A minibinder against a PepSY domain-containing protein: substitutions at the interface

The target is a PepSY domain-containing protein from Verrucomicrobiaceae, and the sequence used here may be only one domain of it. The site poses a mixed chemical problem. A small hydrophobic patch, with Phe72, Pro73 and Val74 in a loop, sits among charged residues: Arg63, Arg76, Arg79 and Arg82 on one side of the ledger, Glu70 and Asp77 on the other. A binder has to cover the greasy part while giving each nearby charge an acceptable partner.

Target sequence: MKASLLLLTLLAAACQPKNTPQPPPPESAEKQPSDAVPTPESFVGLTLQEAEAKAKEADLPHRVVRNDGEDFPVTRDYRPERLNFTVEKGVVTKVTTG

The binder is an 80-residue minibinder built from three helices. In the starting model, helices 1 and 2 make the contacts. On helix 1, Glu2 pairs with the target's Arg76, Tyr5 rests against that same arginine, and Tyr6 lies on Thr75. On helix 2, Arg28 forms a salt bridge with Glu70, Gln31 touches Asn67 and Phe72, Ile35 covers Phe72 and Pro73, Glu38 pairs with Arg82, Phe39 covers Pro73, Val74 and Thr75, Tyr42 meets Thr75 and Asp77, and Glu45 pairs with Arg79 although Asp77 is close by.

Starting binder sequence: SELYYYIRQINKMIKQIKKAIAKGNAQRARQLLGIAEEFYDYLKELQEQQPPDGPEARAARRARRRFRRQLRQLRRRLDQ

Predicted complex (target, then binder):
Amino acid sequence: MKASLLLLTLLAAACQPKNTPQPPPPESAEKQPSDAVPTPESFVGLTLQEAEAKAKEADLPHRVVRNDGEDFPVTRDYRPERLNFTVEKGVVTKVTTG
Amino acid sequence: SELYYYIRQINKMIKQIKKAIAKGNAQRARQLLGIAEEFYDYLKELQEQQPPDGPEARAARRARRRFRRQLRQLRRRLDQ
Repeated sequence: MKASLLLLTLLAAACQPKNTPQPPPPESAEKQPSDAVPTPESFVGLTLQEAEAKAKEADLPHRVVRNDGEDFPVTRDYRPERLNFTVEKGVVTKVTTG
Repeated sequence: SELYYYIRQINKMIKQIKKAIAKGNAQRARQLLGIAEEFYDYLKELQEQQPPDGPEARAARRARRRFRRQLRQLRRRLDQ
């Protein structure tokens, strides 16, 4: 990250229009610390066993709400951090929270 | 009564888990067990939000002790 990156030169090649350099993209896309909680999408594609282990390691409540087209009973509470897995053929295909 | 609703649902799920085991469907039994464990945890929270005395609270306490033993035994069996 040196403050001075280059300017390079475009190859102002023969046909290049006269453009001002583009502004840099906004910096500071905040990076999360290494203790970040896994996002719900990061569970898609895991086997159910892997997804449950990952959720347990991150201390995230979780449950299966649908398997192979069958909806399962769910409690009537709402928990914004709880992962609700949809499973097909043993693989998590969709995750919602609540 | 919400407590009685969840007691009935957990009883029903325990029967379904045992049927799945008897048919050799351990994956379905594990899925149903996870649901039953979630219902058990919610039954505990509902009871803790109610007065500790009364027939509904006593029934819930008795059911929770029975469910805890049954669910732990099923979990040990399925977690080879």

Nothing here is measured: the structures are computed models, and every change in binding is read from how favorably a structure prediction model rates that variant's interface. Each mutant is compared with the parent sequence, meaning the best design up to that point.

1. The first mutant has isoleucine in place of Met13, on helix 1 of the binder. Met13 makes no steady contact with the target. The mutant is predicted to bind better, so Ile13 joins the parent sequence. Ile13 has no steady target contact either, though the binder's Tyr5 gains a hydrogen bond to Arg76 of the target. The contacts at position 13 do not explain the gain.

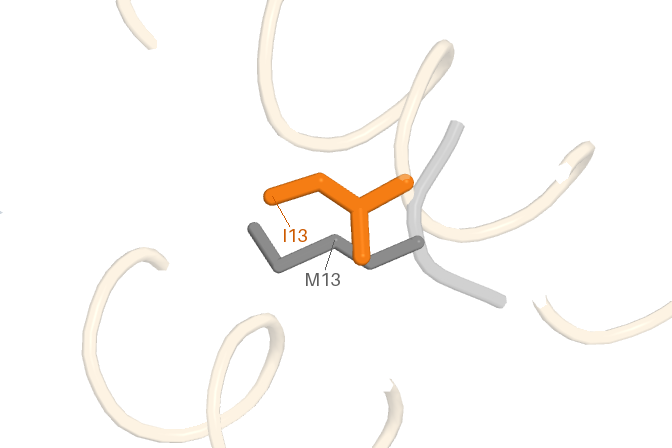
Isoleucine (orange) in place of Met13 (gray) on the binder, with no target residue (blue) close enough to be drawn. Throughout, dashed lines are the polar contacts of just the one model drawn; the text goes by what most predictions agree on, which may be fewer bonds.

2. The next substitution is phenylalanine in place of Glu38, on helix 2. In the parent sequence Glu38 lies against the target's Arg63 and forms salt bridges with both Arg63 and Arg82. The mutant ranks far worse, and Glu38 stays. The model no longer places the binder with any confidence, so there are no new contacts to interpret. A likely reason is that phenylalanine cannot offer the negative charge that two neighboring arginines call for.

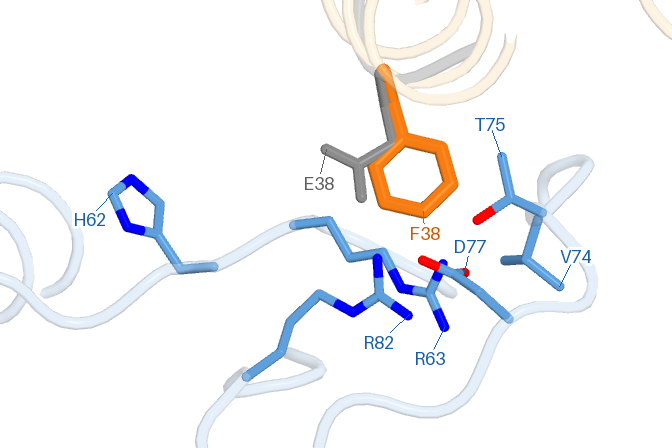
Phenylalanine in place of Glu38, laid onto the parent pose, near target residues Arg63, Val74, Thr75, Asp77 and Arg82.

3. Here glutamine takes the place of Arg28, near the start of helix 2. Arg28 forms a salt bridge with Glu70 of the target. The predicted effect is strongly negative, and the parent sequence is unchanged. Gln28 has no steady contact with the target, and the hydrogen bond from Tyr5 to Arg76 is also lost. Glutamine is polar but uncharged, so it probably cannot replace the attraction between Arg28 and Glu70.

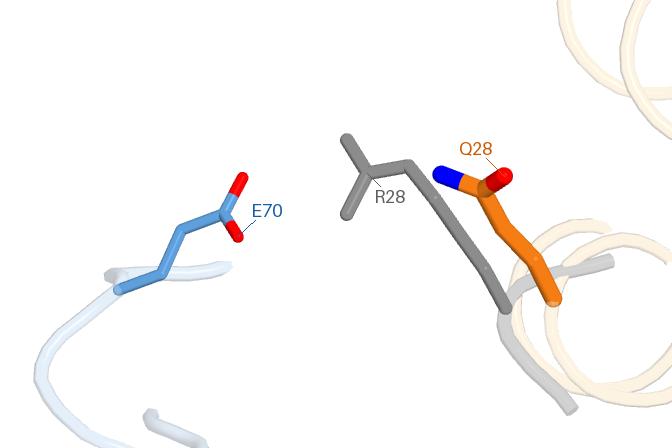
Glutamine in place of Arg28, facing Glu70 of the target.

4. This mutant carries glutamine in place of Glu45, further along helix 2. In the current parent sequence Glu45 sits close to the target's Asp77, a residue of the same charge. The mutant ranks level with the parent sequence, and Glu45 is kept. Gln45 makes no steady contact, while the binder's Gln31 gains a hydrogen bond to Asn67. Removing the like charge brings no predicted benefit, perhaps because the repulsion is weak to begin with.

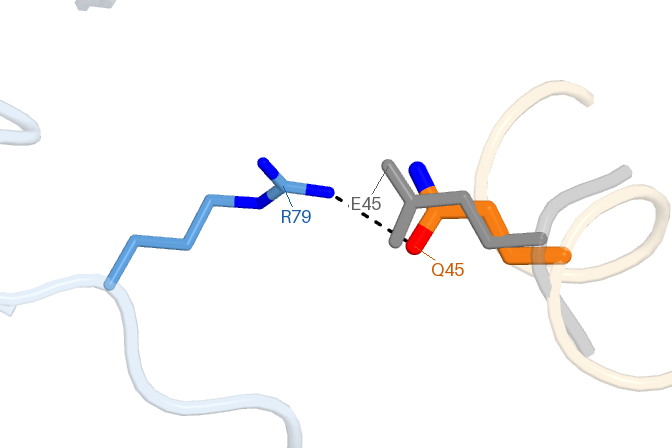
Glutamine in place of Glu45, near Arg79 of the target.

5. Position 28 comes up again, now with histidine in place of Arg28 and its salt bridge to Glu70. The mutant is predicted to bind worse, so the arginine remains. His28 lies against Phe72 instead, and Glu2 of the binder regains a salt bridge with Arg76 while Tyr5 loses its hydrogen bond there. Histidine is mostly uncharged at neutral pH, so the new aromatic contact seems not to make up for a lost full positive charge opposite Glu70.

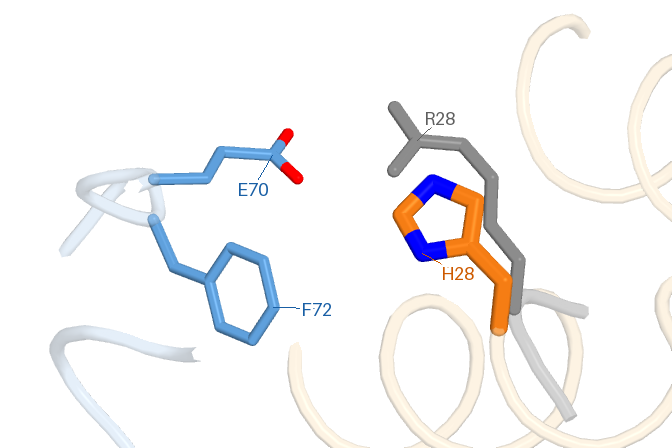
Histidine in place of Arg28, near target residues Glu70 and Phe72.

6. Isoleucine now stands in place of Gln31, in the middle of the contacting stretch of helix 2. Gln31 touches only Phe72 in the parent sequence. The mutant ranks far better, and the parent sequence now carries Ile13 and Ile31. Ile31 reaches Leu48, Val64, Asn67 and Phe72, and the neighboring Leu32 of the binder also comes to rest on Phe72. The likely reason is hydrophobic matching: an aliphatic side chain suits leucine, valine and phenylalanine better than a polar amide does.

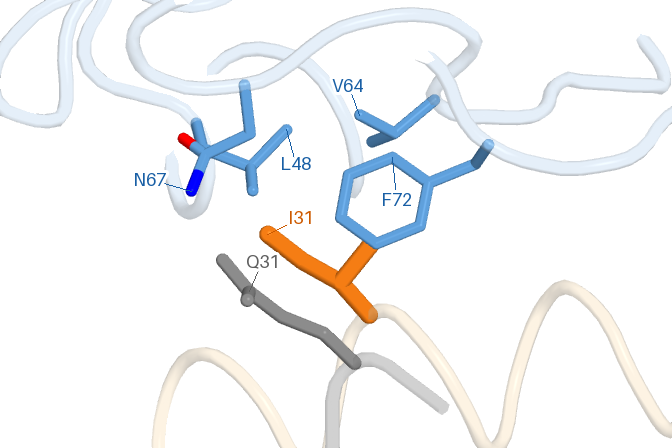
Isoleucine in place of Gln31, among target residues Leu48, Val64, Asn67 and Phe72.

7. The next mutant has glutamine in place of Phe39, on helix 2. Phe39 covers Pro73, Val74 and Thr75 of the target. It ranks lower than the parent sequence, which keeps Phe39. The side chain of Gln39 forms a hydrogen bond to the backbone of Pro73, and Glu38 gains a salt bridge with Arg63, but Tyr5 loses its hydrogen bond to Arg76. A polar side chain is probably a poorer cover for proline and valine, and the new polar contacts do not offset that in the prediction.

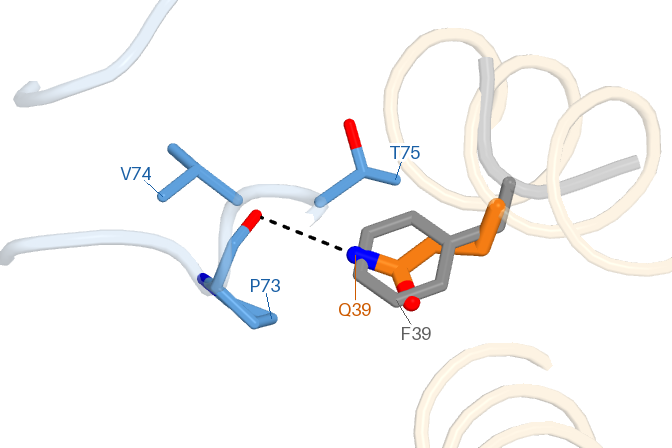
Glutamine in place of Phe39, near target residues Pro73, Val74 and Thr75.

8. Tryptophan takes the place of Ile35, which lies on helix 2 against the target's Phe72 and Pro73. The predicted effect is negative, and large. Ile35 therefore stays in the parent sequence. No reliable placement of the binder comes out of the model, so the new side chain's contacts cannot be read. Tryptophan is much bulkier than isoleucine, and the space facing Phe72 and Pro73 may be too tight for it.

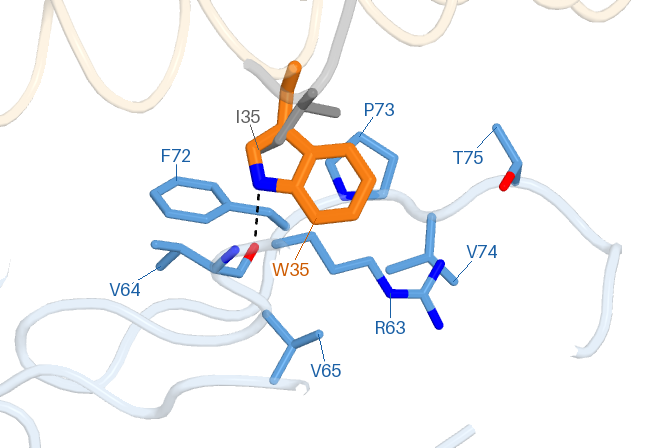
Tryptophan in place of Ile35, near target residues Val64, Phe72, Pro73 and Val74.

9. The same position now receives alanine in place of Ile35, whose contacts are again Phe72 and Pro73. This mutant is predicted to bind better, and the parent sequence now carries Ile13, Ile31 and Ala35. Ala35 itself has only a faint contact with Pro73, while Arg28 of the binder now also lies against Phe72. The gain comes despite a smaller contact at position 35, so a small side chain may simply fit better here.

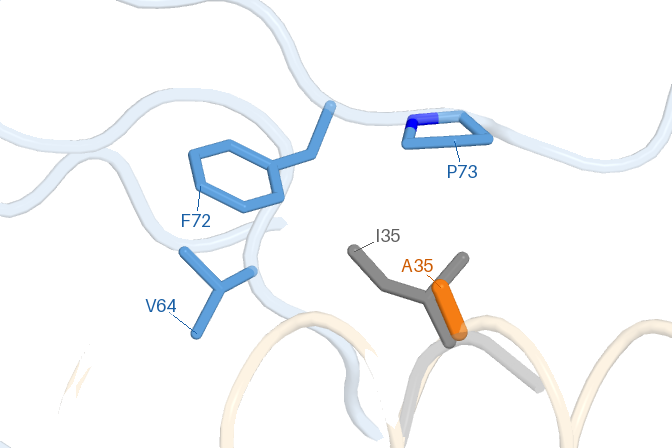
Alanine in place of Ile35, near target residues Val64, Phe72 and Pro73.

10. On helix 3, glutamine replaces Arg58, a residue without steady contact to the target. The mutant ranks about equal to the parent sequence, and Arg58 is retained. Gln58 is also free of the target, and Glu45 forms a salt bridge with Arg79. With neither side chain at the interface, little change is to be expected.

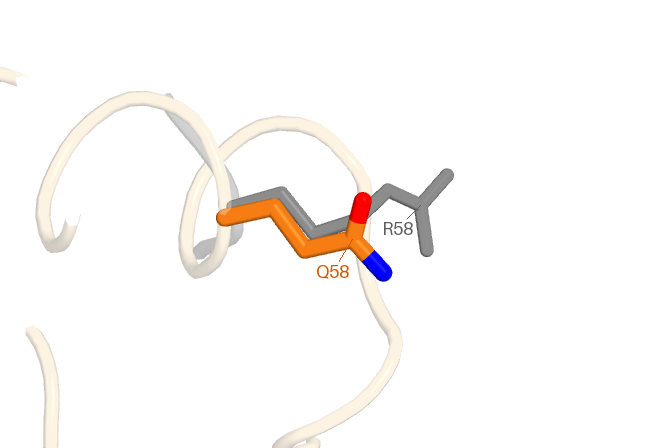
Glutamine in place of Arg58 on helix 3, with no target residue close enough to be drawn.

11. Arginine goes in place of Tyr42, toward the later part of helix 2. Tyr42 lies against Thr75 and Asp77 of the target. The predicted effect is neutral, and the parent sequence keeps its tyrosine. Arg42 rests on the same two residues, but the model shows no salt bridge with Asp77. The preserved contacts are probably why the swap costs nothing.

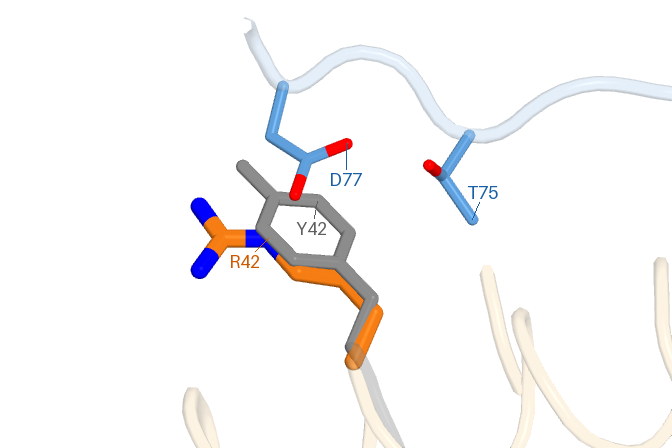
Arginine in place of Tyr42, near target residues Thr75 and Asp77.

12. In the loop between helices 1 and 2, glutamine replaces Asn25, which has no steady contact with the target. Mutant and parent sequence rank alike, and Asn25 remains. Gln25 does not reach the target either. The two side chains are both uncharged amides, so the swap changes little chemically.

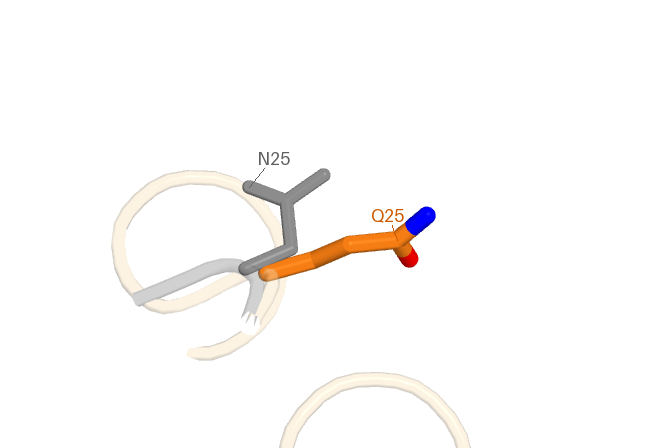
Glutamine in place of Asn25 in the binder's loop, with no target residue close enough to be drawn.

13. Phe39, covering Pro73, Val74 and Thr75 as before, gives way to tryptophan. The mutant ranks worse, and Phe39 stays. Trp39 keeps all three contacts and adds a hydrogen bond from its side chain to the backbone of Pro73, while Glu45 pairs with Arg79. The contacts alone would not foretell a loss. The larger ring system may fit less well than phenylalanine.

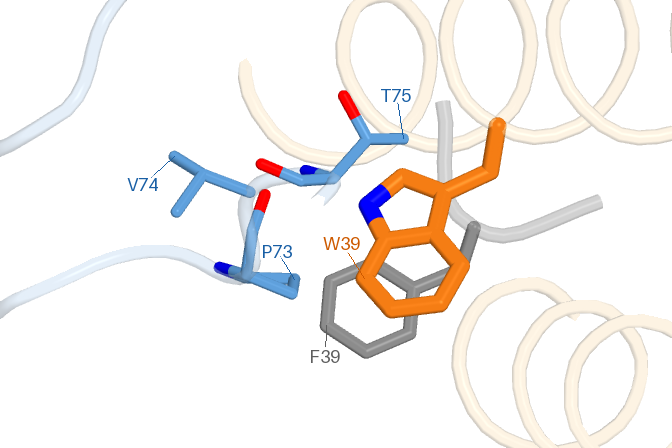
Tryptophan in place of Phe39, near target residues Pro73, Val74 and Thr75.

14. Threonine stands in place of Gln27, at the start of helix 2. Gln27 only grazes Asn67, Val87 and Gly90 of the target. No real change in binding is predicted, so the parent sequence keeps Gln27. Thr27 retains a faint contact with Asn67 alone, and Glu45 pairs with Arg79. Contacts this slight probably contribute little.

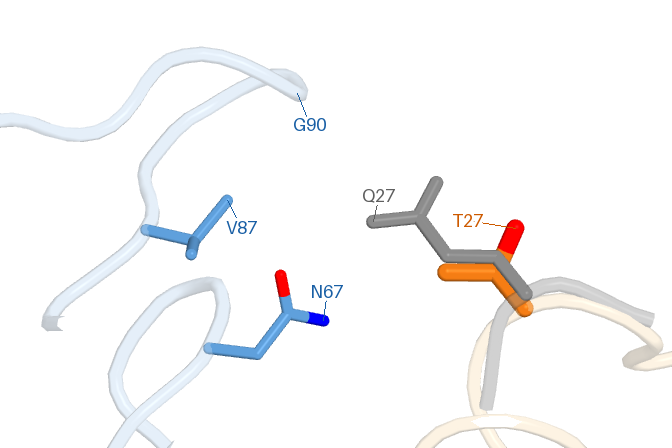
Threonine in place of Gln27, near target residues Asn67, Val87 and Gly90.

15. Glutamine replaces Phe67 on helix 3, where the phenylalanine has no steady contact with the target. The mutant is predicted to bind about as well as the parent sequence, which is left as it is. Gln67 makes no steady contact, and the Glu45 salt bridge with Arg79 appears once more. A position away from the target has little direct say in binding.

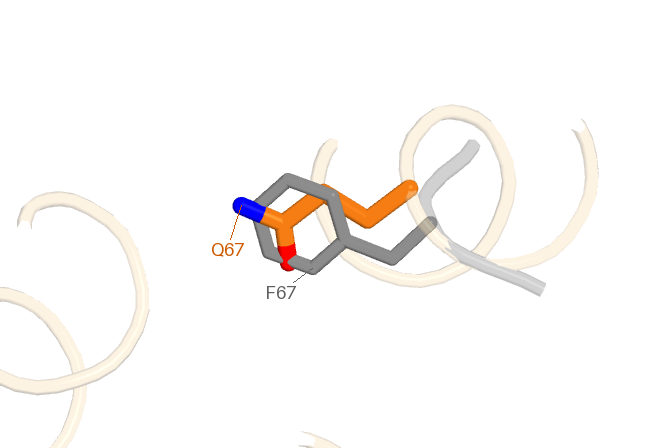
Glutamine in place of Phe67 on helix 3, with no target residue close enough to be drawn.

16. On helix 1, arginine takes the place of Lys15, which makes no steady contact with the target. The ranking barely moves, and Lys15 is kept. Arg15 stays clear of the target too. The positive charge is conserved, which fits the neutral result.

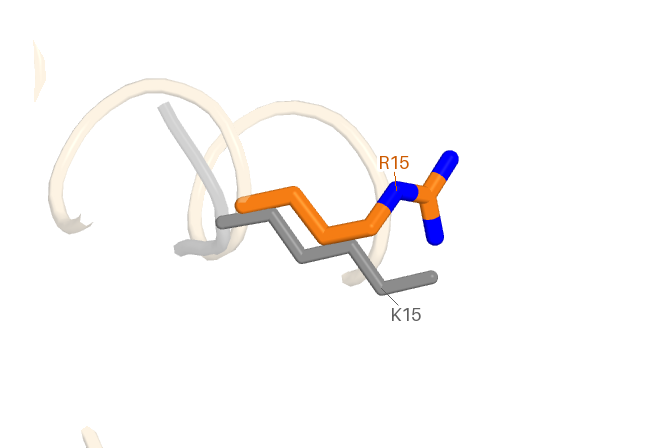
Arginine in place of Lys15 on helix 1, with no target residue close enough to be drawn.

17. Asparagine replaces Arg8, also on helix 1 and also without steady target contact. It ranks on a par with the parent sequence, so Arg8 remains. Asn8 makes no steady contact. Losing a positive charge here seems to matter little, in contrast to position 28, where the charge faces Glu70.

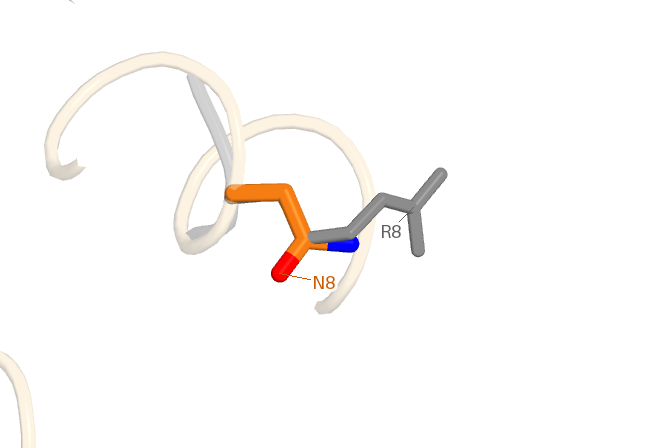
Asparagine in place of Arg8 on helix 1, with no target residue close enough to be drawn.

The best design overall is the parent sequence left by mutant 9, with Ile13, Ile31 and Ala35. It is predicted to bind far better than the starting binder, and its modelled interface is confident. In this final model Ile13 does touch Pro73, a contact absent when the substitution was first made.

Final binder sequence: SELYYYIRQINKIIKQIKKAIAKGNAQRARILLGAAEEFYDYLKELQEQQPPDGPEARAARRARRRFRRQLRQLRRRLDQ

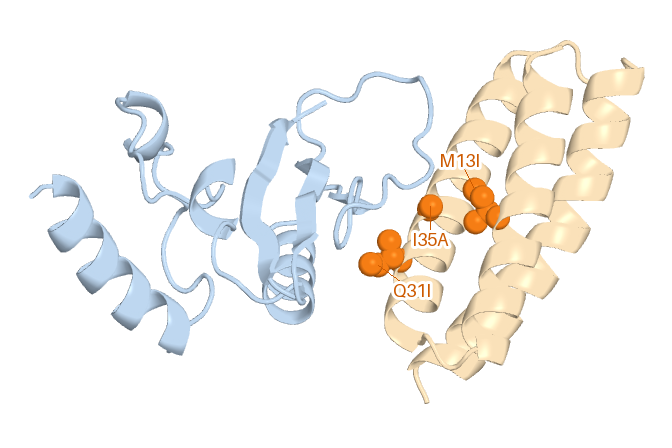
The whole final complex, with the target in pale blue, the binder in pale orange, and the side chains that differ from the start as orange spheres.

What this target wants, as far as the predictions go, is a helix that is greasy in the middle and correctly charged around it. Position 31 favors an aliphatic side chain that can reach Leu48, Val64 and Phe72; isoleucine there gives the largest predicted gain. Position 39 favors phenylalanine over Pro73, Val74 and Thr75, since both a polar and a larger aromatic replacement rank lower. Position 35 favors a small residue: alanine ranks above isoleucine, and tryptophan far below it.

The charges need matching partners. Position 28 favors arginine opposite Glu70, with both uncharged or mostly uncharged replacements ranking lower. Position 38 favors glutamate beside Arg63 and Arg82, though the only replacement tried there changes size as well as charge, so the two effects cannot be separated. Position 42 is more forgiving, as tyrosine and arginine serve equally well against Thr75 and Asp77.

Two cautions follow. An added polar contact is not a reliable sign of improvement: the Glu45 salt bridge with Arg79 appears in several mutants that rank no higher than their parent. And a gain can come without an obvious contact, as at position 13, where the benefit of isoleucine remains largely unexplained. The predictions favor keeping bulk away from position 35, polar groups away from positions 31 and 39, and the charges at 28 and 38 in place.